Interviewer: The target is an archaeal KEOPS complex subunit: MISLARGMRVRCRLELEYPDKKLAELVYKSVKVDDDGFISSSLKENVLVAEMEAESPSSLLHTLDDYLSCISVAEKVNNVRSKR

The starting antibody Fv, with heavy (HC) and light (LC) chains each numbered sequentially, is: VH: QVQLVESGGGVVRPGRSLRLSCAASGFTLEKYQMNWVRQAPGKGLEWVAYIGRVGFFKYYRDSVKGRFTISRDDSKNTLYLQMNSLRTEDTAVYYCAREHRYGRSRPNGSFAFDVWGLGTTVTVSS VL: DIVMTQSPLSLSVTPGEPASISCRSSQSLQISNGKSLLDWYLQKPGHSPQLLIYLASKRFSGVPDRFSGSGSGTEYTLKISRVEAEDVGVYYCMQDYDLPPTFGQGTKLEIK

This is the structural model for those sequences.
Amino acid sequence: MISLARGMRVRCRLELEYPDKKLAELVYKSVKVDDDGFISSSLKENVLVAEMEAESPSSLLHTLDDYLSCISVAEKVNNVRSKR
Amino acid sequence: QVQLVESGGGVVRPGRSLRLSCAASGFTLEKYQMNWVRQAPGKGLEWVAYIGRVGFFKYYRDSVKGRFTISRDDSKNTLYLQMNSLRTEDTAVYYCAREHRYGRSRPNGSFAFDVWGLGTTVTVSS
Amino acid sequence: DIVMTQSPLSLSVTPGEPASISCRSSQSLQISNGKSLLDWYLQKPGHSPQLLIYLASKRFSGVPDRFSGSGSGTEYTLKISRVEAEDVGVYYCMQDYDLPPTFGQGTKLEIK
Repeated sequence: MISLARGMRVRCRLELEYPDKKLAELVYKSVKVDDDGFISSSLKENVLVAEMEAESPSSLLHTLDDYLSCISVAEKVNNVRSKR
Repeated sequence: QVQLVESGGGVVRPGRSLRLSCAASGFTLEKYQMNWVRQAPGKGLEWVAYIGRVGFFKYYRDSVKGRFTISRDDSKNTLYLQMNSLRTEDTAVYYCAREHRYGRSRPNGSFAFDVWGLGTTVTVSS
Repeated sequence: DIVMTQSPLSLSVTPGEPASISCRSSQSLQISNGKSLLDWYLQKPGHSPQLLIYLASKRFSGVPDRFSGSGSGTEYTLKISRVEAEDVGVYYCMQDYDLPPTFGQGTKLEIK
């Protein structure tokens, strides 16, 4: 009854290193607001650390891909503002 | 008017290379994960490769890993499949397919291939 | 890899009669909220595949309501309540639970 209904848990840890702490903080703040409770993120100096889990390998891959898309947008926005 | 059109198929001998293109129109490729799926003559569908929206994640079926490379050029709205060291068992119609995410997005959303290309035929024969 | 097994592999149906196609997976495709990560596709003769059903039971936009999907765990079914001539083709199930995604071997539907 129970065991066939249980999904497995898969986890991933992502570390993103930036040139300096200030850029890492800007990116962290941009994506932290968008977290939906399934992604745990923190800063360690100039490294953004994100941990996430899903109930299937395909779901984890797609969640990571979506997260990196958000990171890419945050990086572009901060580059545009710093060049102004 | 969403459409995917593959090109670059042909007849080649084993060991040769081909580059497939998949041109998207009516939507922005950049917003979607993309895949290649193939179908050998008279056979079923077989997934080949995946590329993520950012292009960081690429994933291949074992039988093509190391020989095929999926890539995207979002500025040209085009997906590619570079096929090296072709074998007779790679003979198939190759489709590109667009993913759409369904259900709750994270972490347990699903996907389906909601737009398929017309297909391009690759024949590898000695 | 998750193996997807379809039955029957071929099916002949009189127009207006129902049809049922089964798909079995080598492991559960179900996640904790009861949803199943399985899709159904139809490939009409001479055409590219088209999406019919996602999440085991949800009809894709524009798909007639005579198509329905059901199942859980490792057993899934696609039903057509009244087969029409335009339903001829090969039906594939696909799992999107594990990497790589995998298809069933296909079920050819023909009209008697």

Designer: All structures and binding changes here are computed predictions, not observations.

Interviewer: Say we swap HC glutamine 33 to glutamate and HC arginine 53 to lysine. On the target, the glutamine touches His62, Asp65 and Asp66, and the arginine Asp65, Asp66 and Ser69. Gain, loss, or no real change?

Designer: A predicted gain, so this becomes the baseline. HC Lys53 salt-bridges both target aspartates, which may outweigh placing negative HC Glu33 beside them, though neither swap is isolated.

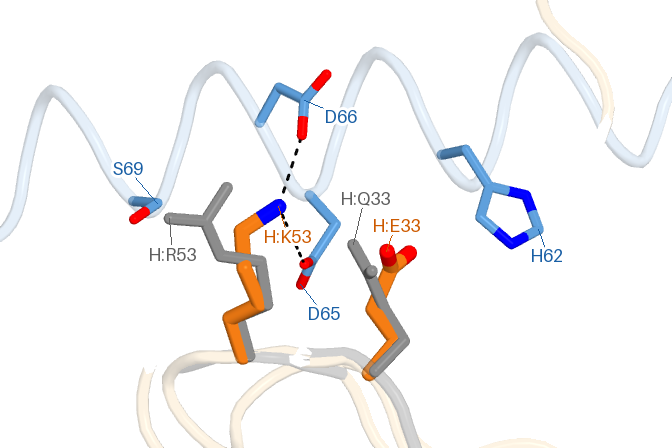
HC glutamine 33 to glutamate and arginine 53 to lysine (old gray, new orange), with target His62, Asp65, Asp66 and Ser69 (blue). These views use one predicted model apiece and draw its polar contacts as dashes; only those that persist from model to model count as bonds in the text.

Interviewer: HC Tyr50 rests against target Leu61, while HC Arg106 grazes the region around target Phe38. Does swapping tyrosine 50 to tryptophan and arginine 106 to tyrosine reduce affinity?

Designer: Yes, predicted affinity falls. Both rings add packing, including against target His62, but HC Lys53 loses its bridge to target Asp65. The bulk may disturb neighboring polar contacts.

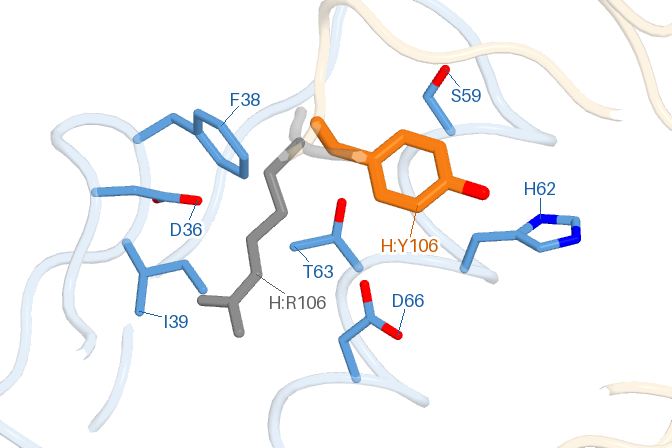
HC arginine 106 to tyrosine, near target Phe38, Ser59, His62 and Thr63.

Interviewer: LC Ser32 hydrogen-bonds to target Glu55. Is the serine 32 to tyrosine candidate stronger or weaker than the baseline?

Designer: Weaker, in the model. The backbone bond survives, but packing replaces the side-chain bond, and HC Asn108 also loses a bond to that glutamate, which probably prefers a small polar partner.

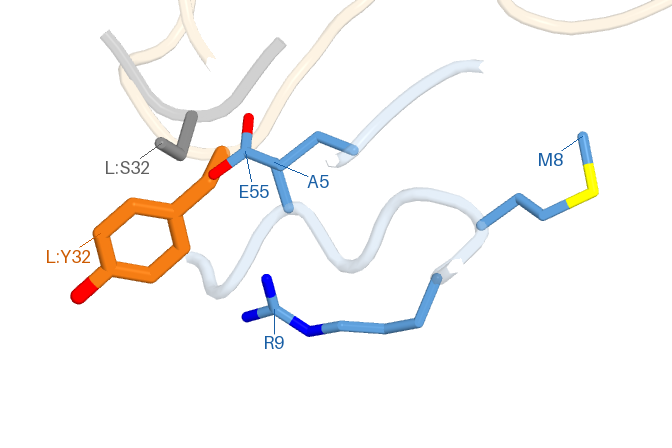
LC serine 32 to tyrosine, near target Glu55.

Interviewer: Suppose we swap LC serine 32 to alanine, plus HC glycine 52 to tyrosine, where the glycine just brushes target Asp65. What happens?

Designer: Binding is expected to weaken sharply. No reliable pose emerges, so crowding at the glycine's position is only a guess.

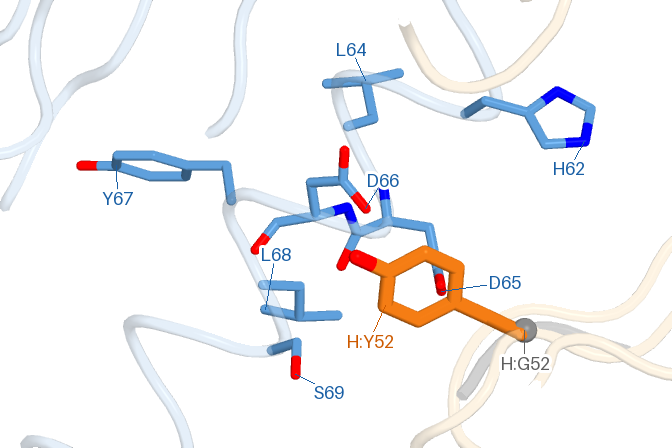
HC glycine 52 to tyrosine, overlaid on the baseline pose near target Asp65.

Interviewer: HC Phe57 lies against target Leu61, Leu64, Asp65 and Leu68. Would phenylalanine 57 to lysine be preferred?

Designer: No, the baseline is predicted to bind far better. The candidate cannot be placed confidently, plausibly because a charge suits that leucine patch poorly.

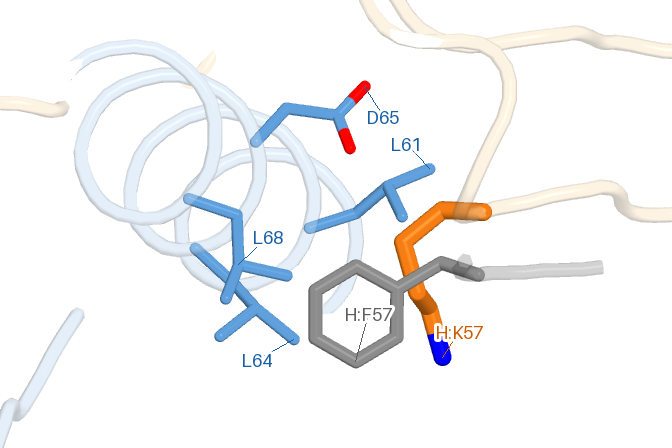
HC phenylalanine 57 to lysine, near target Leu61, Leu64 and Leu68.

Interviewer: HC Tyr50 and LC Leu99 both touch target Leu61, the latter also Pro57 and Ser58. Does tyrosine 50 to lysine with leucine 99 to tyrosine compromise binding?

Designer: Yes, severely in the prediction, leaving no dependable pose. Either swap could spoil this hydrophobic packing.

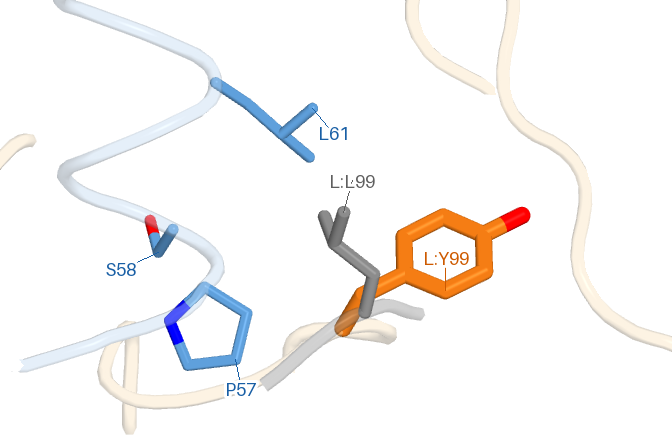
LC leucine 99 to tyrosine, near target Pro57, Ser58 and Leu61.

Interviewer: Say we swap HC phenylalanine 57 to serine at the leucine patch, and HC asparagine 108 to arginine, where the asparagine bonds to target Glu55. Gain, loss, or neither?

Designer: A large predicted loss. Serine hydrogen-bonds to target Asp65 and arginine salt-bridges target Asp36, but these apparently cannot replace the lost leucine and Glu55 contacts.

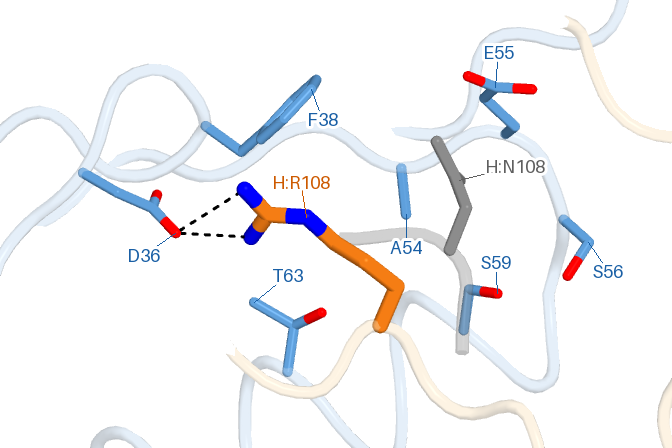
HC asparagine 108 to arginine, near target Asp36, Phe38 and Glu55.

Interviewer: HC Gly52 scarcely reaches target Asp65. Does glycine 52 to lysine reduce affinity?

Designer: Yes, modelled affinity drops steeply, with no trustworthy pose. Together with the tyrosine candidate, this suggests there is little room here, even for a complementary charge.

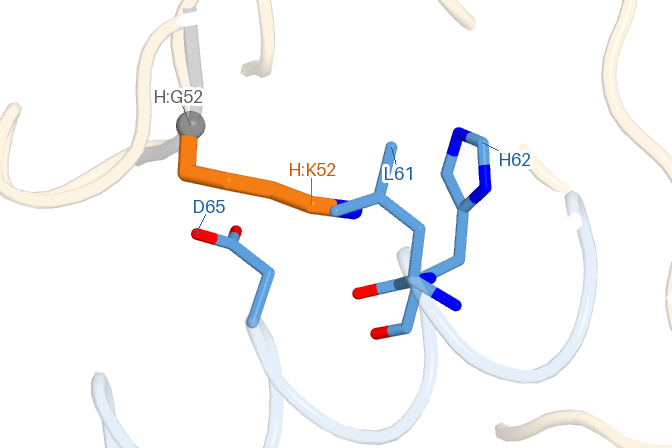
HC glycine 52 to lysine, overlaid on the baseline pose near target Leu61, His62 and Asp65.

Interviewer: LC Asp96 bonds through its backbone to target Ser58. Is aspartate 96 to histidine stronger or weaker?

Designer: Neither; it is predicted about on par, so the baseline stays. The bond persists, presumably because it needs no particular side chain.

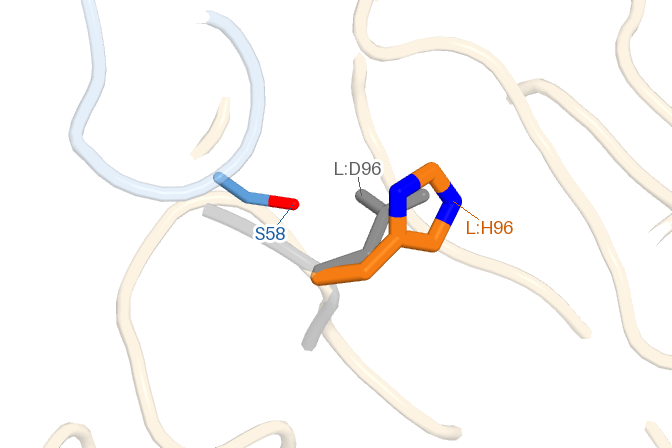
LC aspartate 96 to histidine, near target Ser58.

Interviewer: The backbone of HC Gly109 bonds to target Ser59, and LC Tyr97 lines target Glu55 through Ser58. Suppose we swap glycine 109 to asparagine and tyrosine 97 to tryptophan?

Designer: Binding is expected to improve, and both swaps join the baseline. With the backbone bonds intact, asparagine reaches target His62 and hydrogen-bonds to Thr63, while tryptophan reaches target Met8. Either could be responsible.

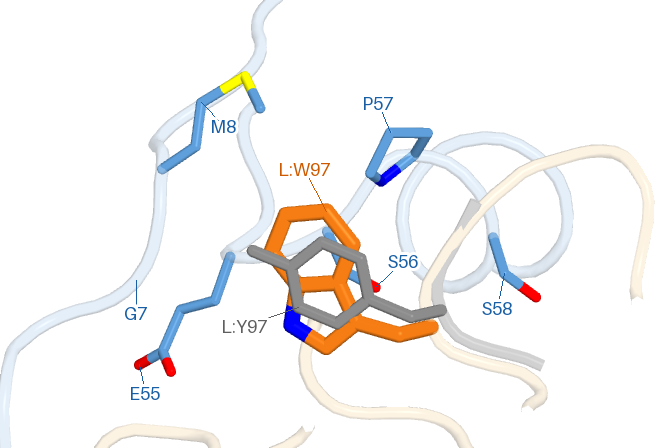
LC tyrosine 97 to tryptophan, near target Met8, Ser56, Pro57 and Ser58.

Interviewer: LC Asp96 and Trp97 both bond to target Ser58, and the ring covers target Met8, Ser56 and Pro57. Would aspartate 96 to leucine with tryptophan 97 to isoleucine be preferred?

Designer: No, the model strongly favors the baseline. Leucine keeps its backbone bond, but isoleucine gives up the packing and its Ser58 bond, making the missing ring the likelier cause.

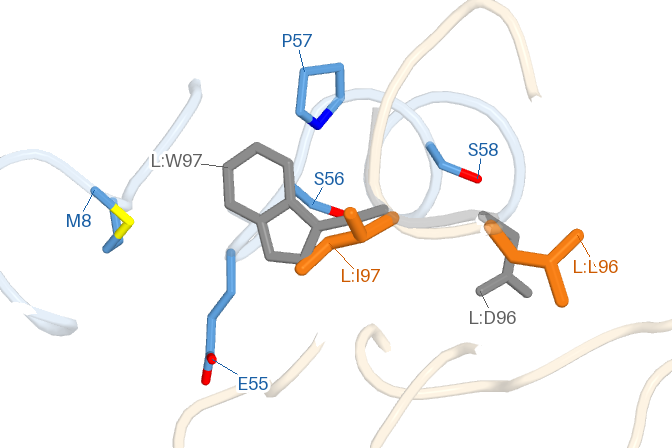
LC aspartate 96 to leucine and tryptophan 97 to isoleucine, near target Ser56, Pro57 and Ser58.

Interviewer: HC Phe57 covers the leucine patch, and HC Glu99 hydrogen-bonds to target His62. Does phenylalanine 57 to leucine with glutamate 99 to alanine compromise binding?

Designer: No, predicted binding roughly matches the baseline, which stays. Leucine holds the patch. Alanine lets go of target His62, but HC Glu33 and LC Asp96 bond to it instead, perhaps compensating.

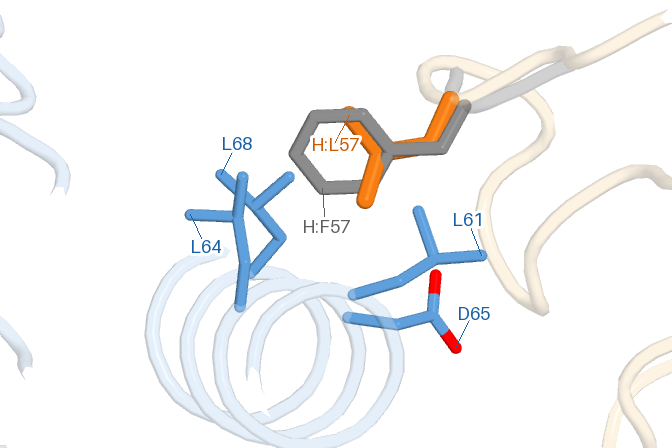
HC phenylalanine 57 to leucine, near target Leu61, Leu64 and Leu68.

Interviewer: Say we swap HC glutamate 99 to aspartate and HC arginine 101 to tyrosine. Both originals touch target His62, and the arginine bridges to Asp66. Gain, loss, or no real change?

Designer: No real change is predicted, so neither is kept. Both positions largely disengage, possibly offset by HC Glu33 bonding to target His62 and HC Glu30 bridging to target Lys76.

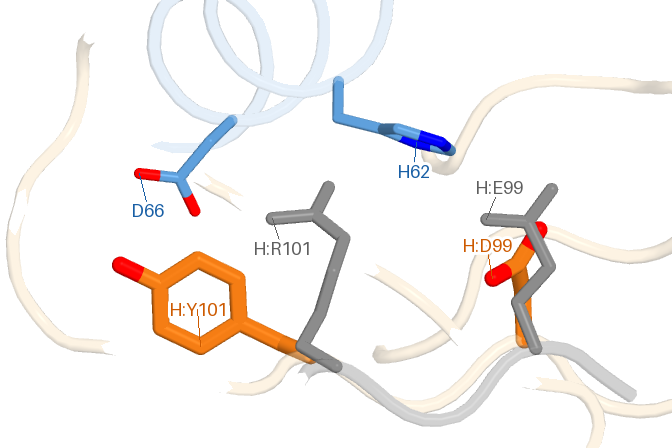
HC glutamate 99 to aspartate and arginine 101 to tyrosine, near target His62 and Asp66.

Interviewer: LC Trp97 and Leu99 both press against target Pro57. Does tryptophan 97 to asparagine with leucine 99 to arginine reduce affinity?

Designer: Yes, computed affinity falls greatly, and the pose is uncertain. Polar replacements probably cannot supply the nonpolar cover that proline favors.

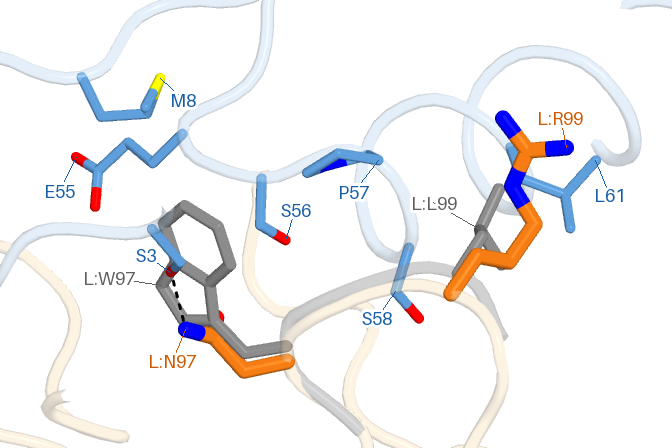
LC tryptophan 97 to asparagine and leucine 99 to arginine, near target Pro57 and Leu61.

Interviewer: HC Glu33 sits against like-charged target Asp65, and HC Phe57 touches that aspartate and the leucines. Is glutamate 33 to arginine with phenylalanine 57 to tyrosine stronger or weaker?

Designer: Much weaker in the model, although arginine bridges target Asp65 and Asp66. HC Lys53 loses its Asp65 bridge and HC Arg101 leaves target His62. Crowded positive charges or a hydroxyl beside the leucines could be responsible.

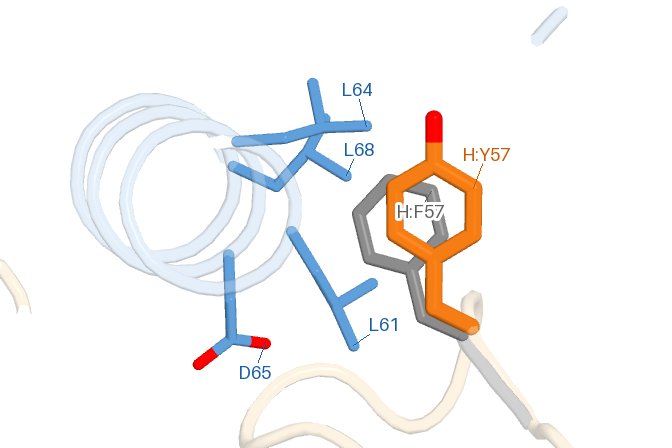
HC phenylalanine 57 to tyrosine, near target Leu61, Leu64, Asp65 and Leu68.

Interviewer: HC Glu30 skims target Lys76, and LC Asp96 bonds to target Ser58. Suppose we introduce glutamate 30 to aspartate and aspartate 96 to threonine?

Designer: Little change is expected, and the baseline stands. Aspartate makes no lasting contact and threonine retains the backbone bond, so little seems at stake.

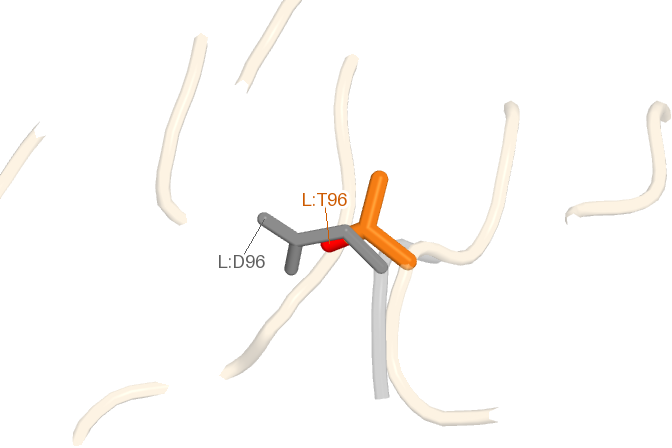
LC aspartate 96 to threonine, with no target residue close enough to draw.

Interviewer: Would HC phenylalanine 57 to leucine alone, at the target's leucine patch, be preferred?

Designer: Yes, it is predicted to bind better and becomes the baseline. It touches the same residues, so contacts don't explain the gain; leucine may simply fit more comfortably. This suggests HC glutamate 99 to alanine cancels the benefit when they are paired.

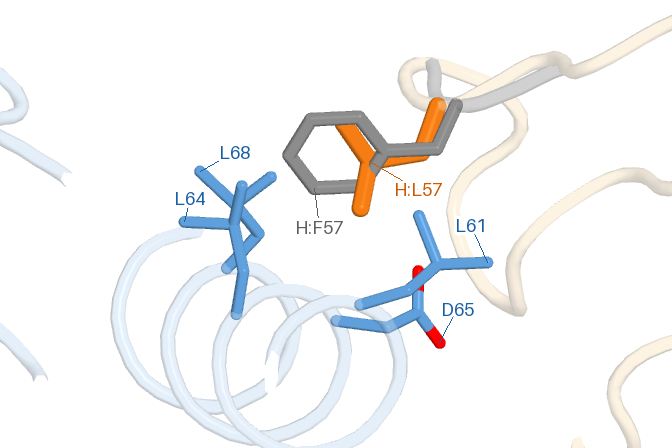
HC phenylalanine 57 to leucine, near target Leu61, Leu64, Asp65 and Leu68.

Interviewer: Which candidate is best overall?

Designer: That one, carrying HC Glu33, Lys53, Leu57 and Asn109 with LC Trp97. It is predicted to bind far better than the start, with moderate confidence in its interface: VH: QVQLVESGGGVVRPGRSLRLSCAASGFTLEKYEMNWVRQAPGKGLEWVAYIGKVGFLKYYRDSVKGRFTISRDDSKNTLYLQMNSLRTEDTAVYYCAREHRYGRSRPNNSFAFDVWGLGTTVTVSS VL: DIVMTQSPLSLSVTPGEPASISCRSSQSLQISNGKSLLDWYLQKPGHSPQLLIYLASKRFSGVPDRFSGSGSGTEYTLKISRVEAEDVGVYYCMQDWDLPPTFGQGTKLEIK

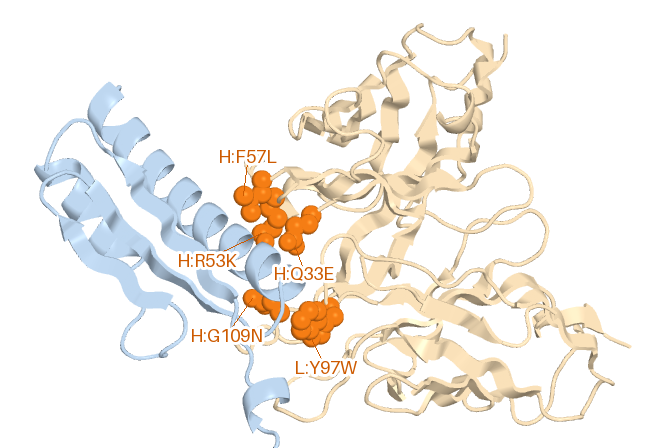
The final complex, target pale blue and binder pale orange, with changed side chains as orange spheres.

Interviewer: What does this target want from a binder?

Designer: The predictions favor a nonpolar side chain at HC 57, leucine best among those tried, against target Leu61, Leu64 and Leu68. Around target Pro57 and Leu61, they favor an aromatic at LC 97 alongside LC Leu99 and HC Tyr50.

Among polar contacts, they favor HC Lys53 and Arg101 facing the target's Asp65 and Asp66, with hydrogen bonds from HC Glu99, HC Asn109 and LC Ser32 to target His62, Thr63 and Glu55 respectively. LC 96 works through its backbone and tolerates some variety.

They disfavor bulk at HC 52 or LC 32, and charged or polar replacements in the hydrophobic contacts. Extra salt bridges are no assurance of better predicted binding when existing contacts are lost.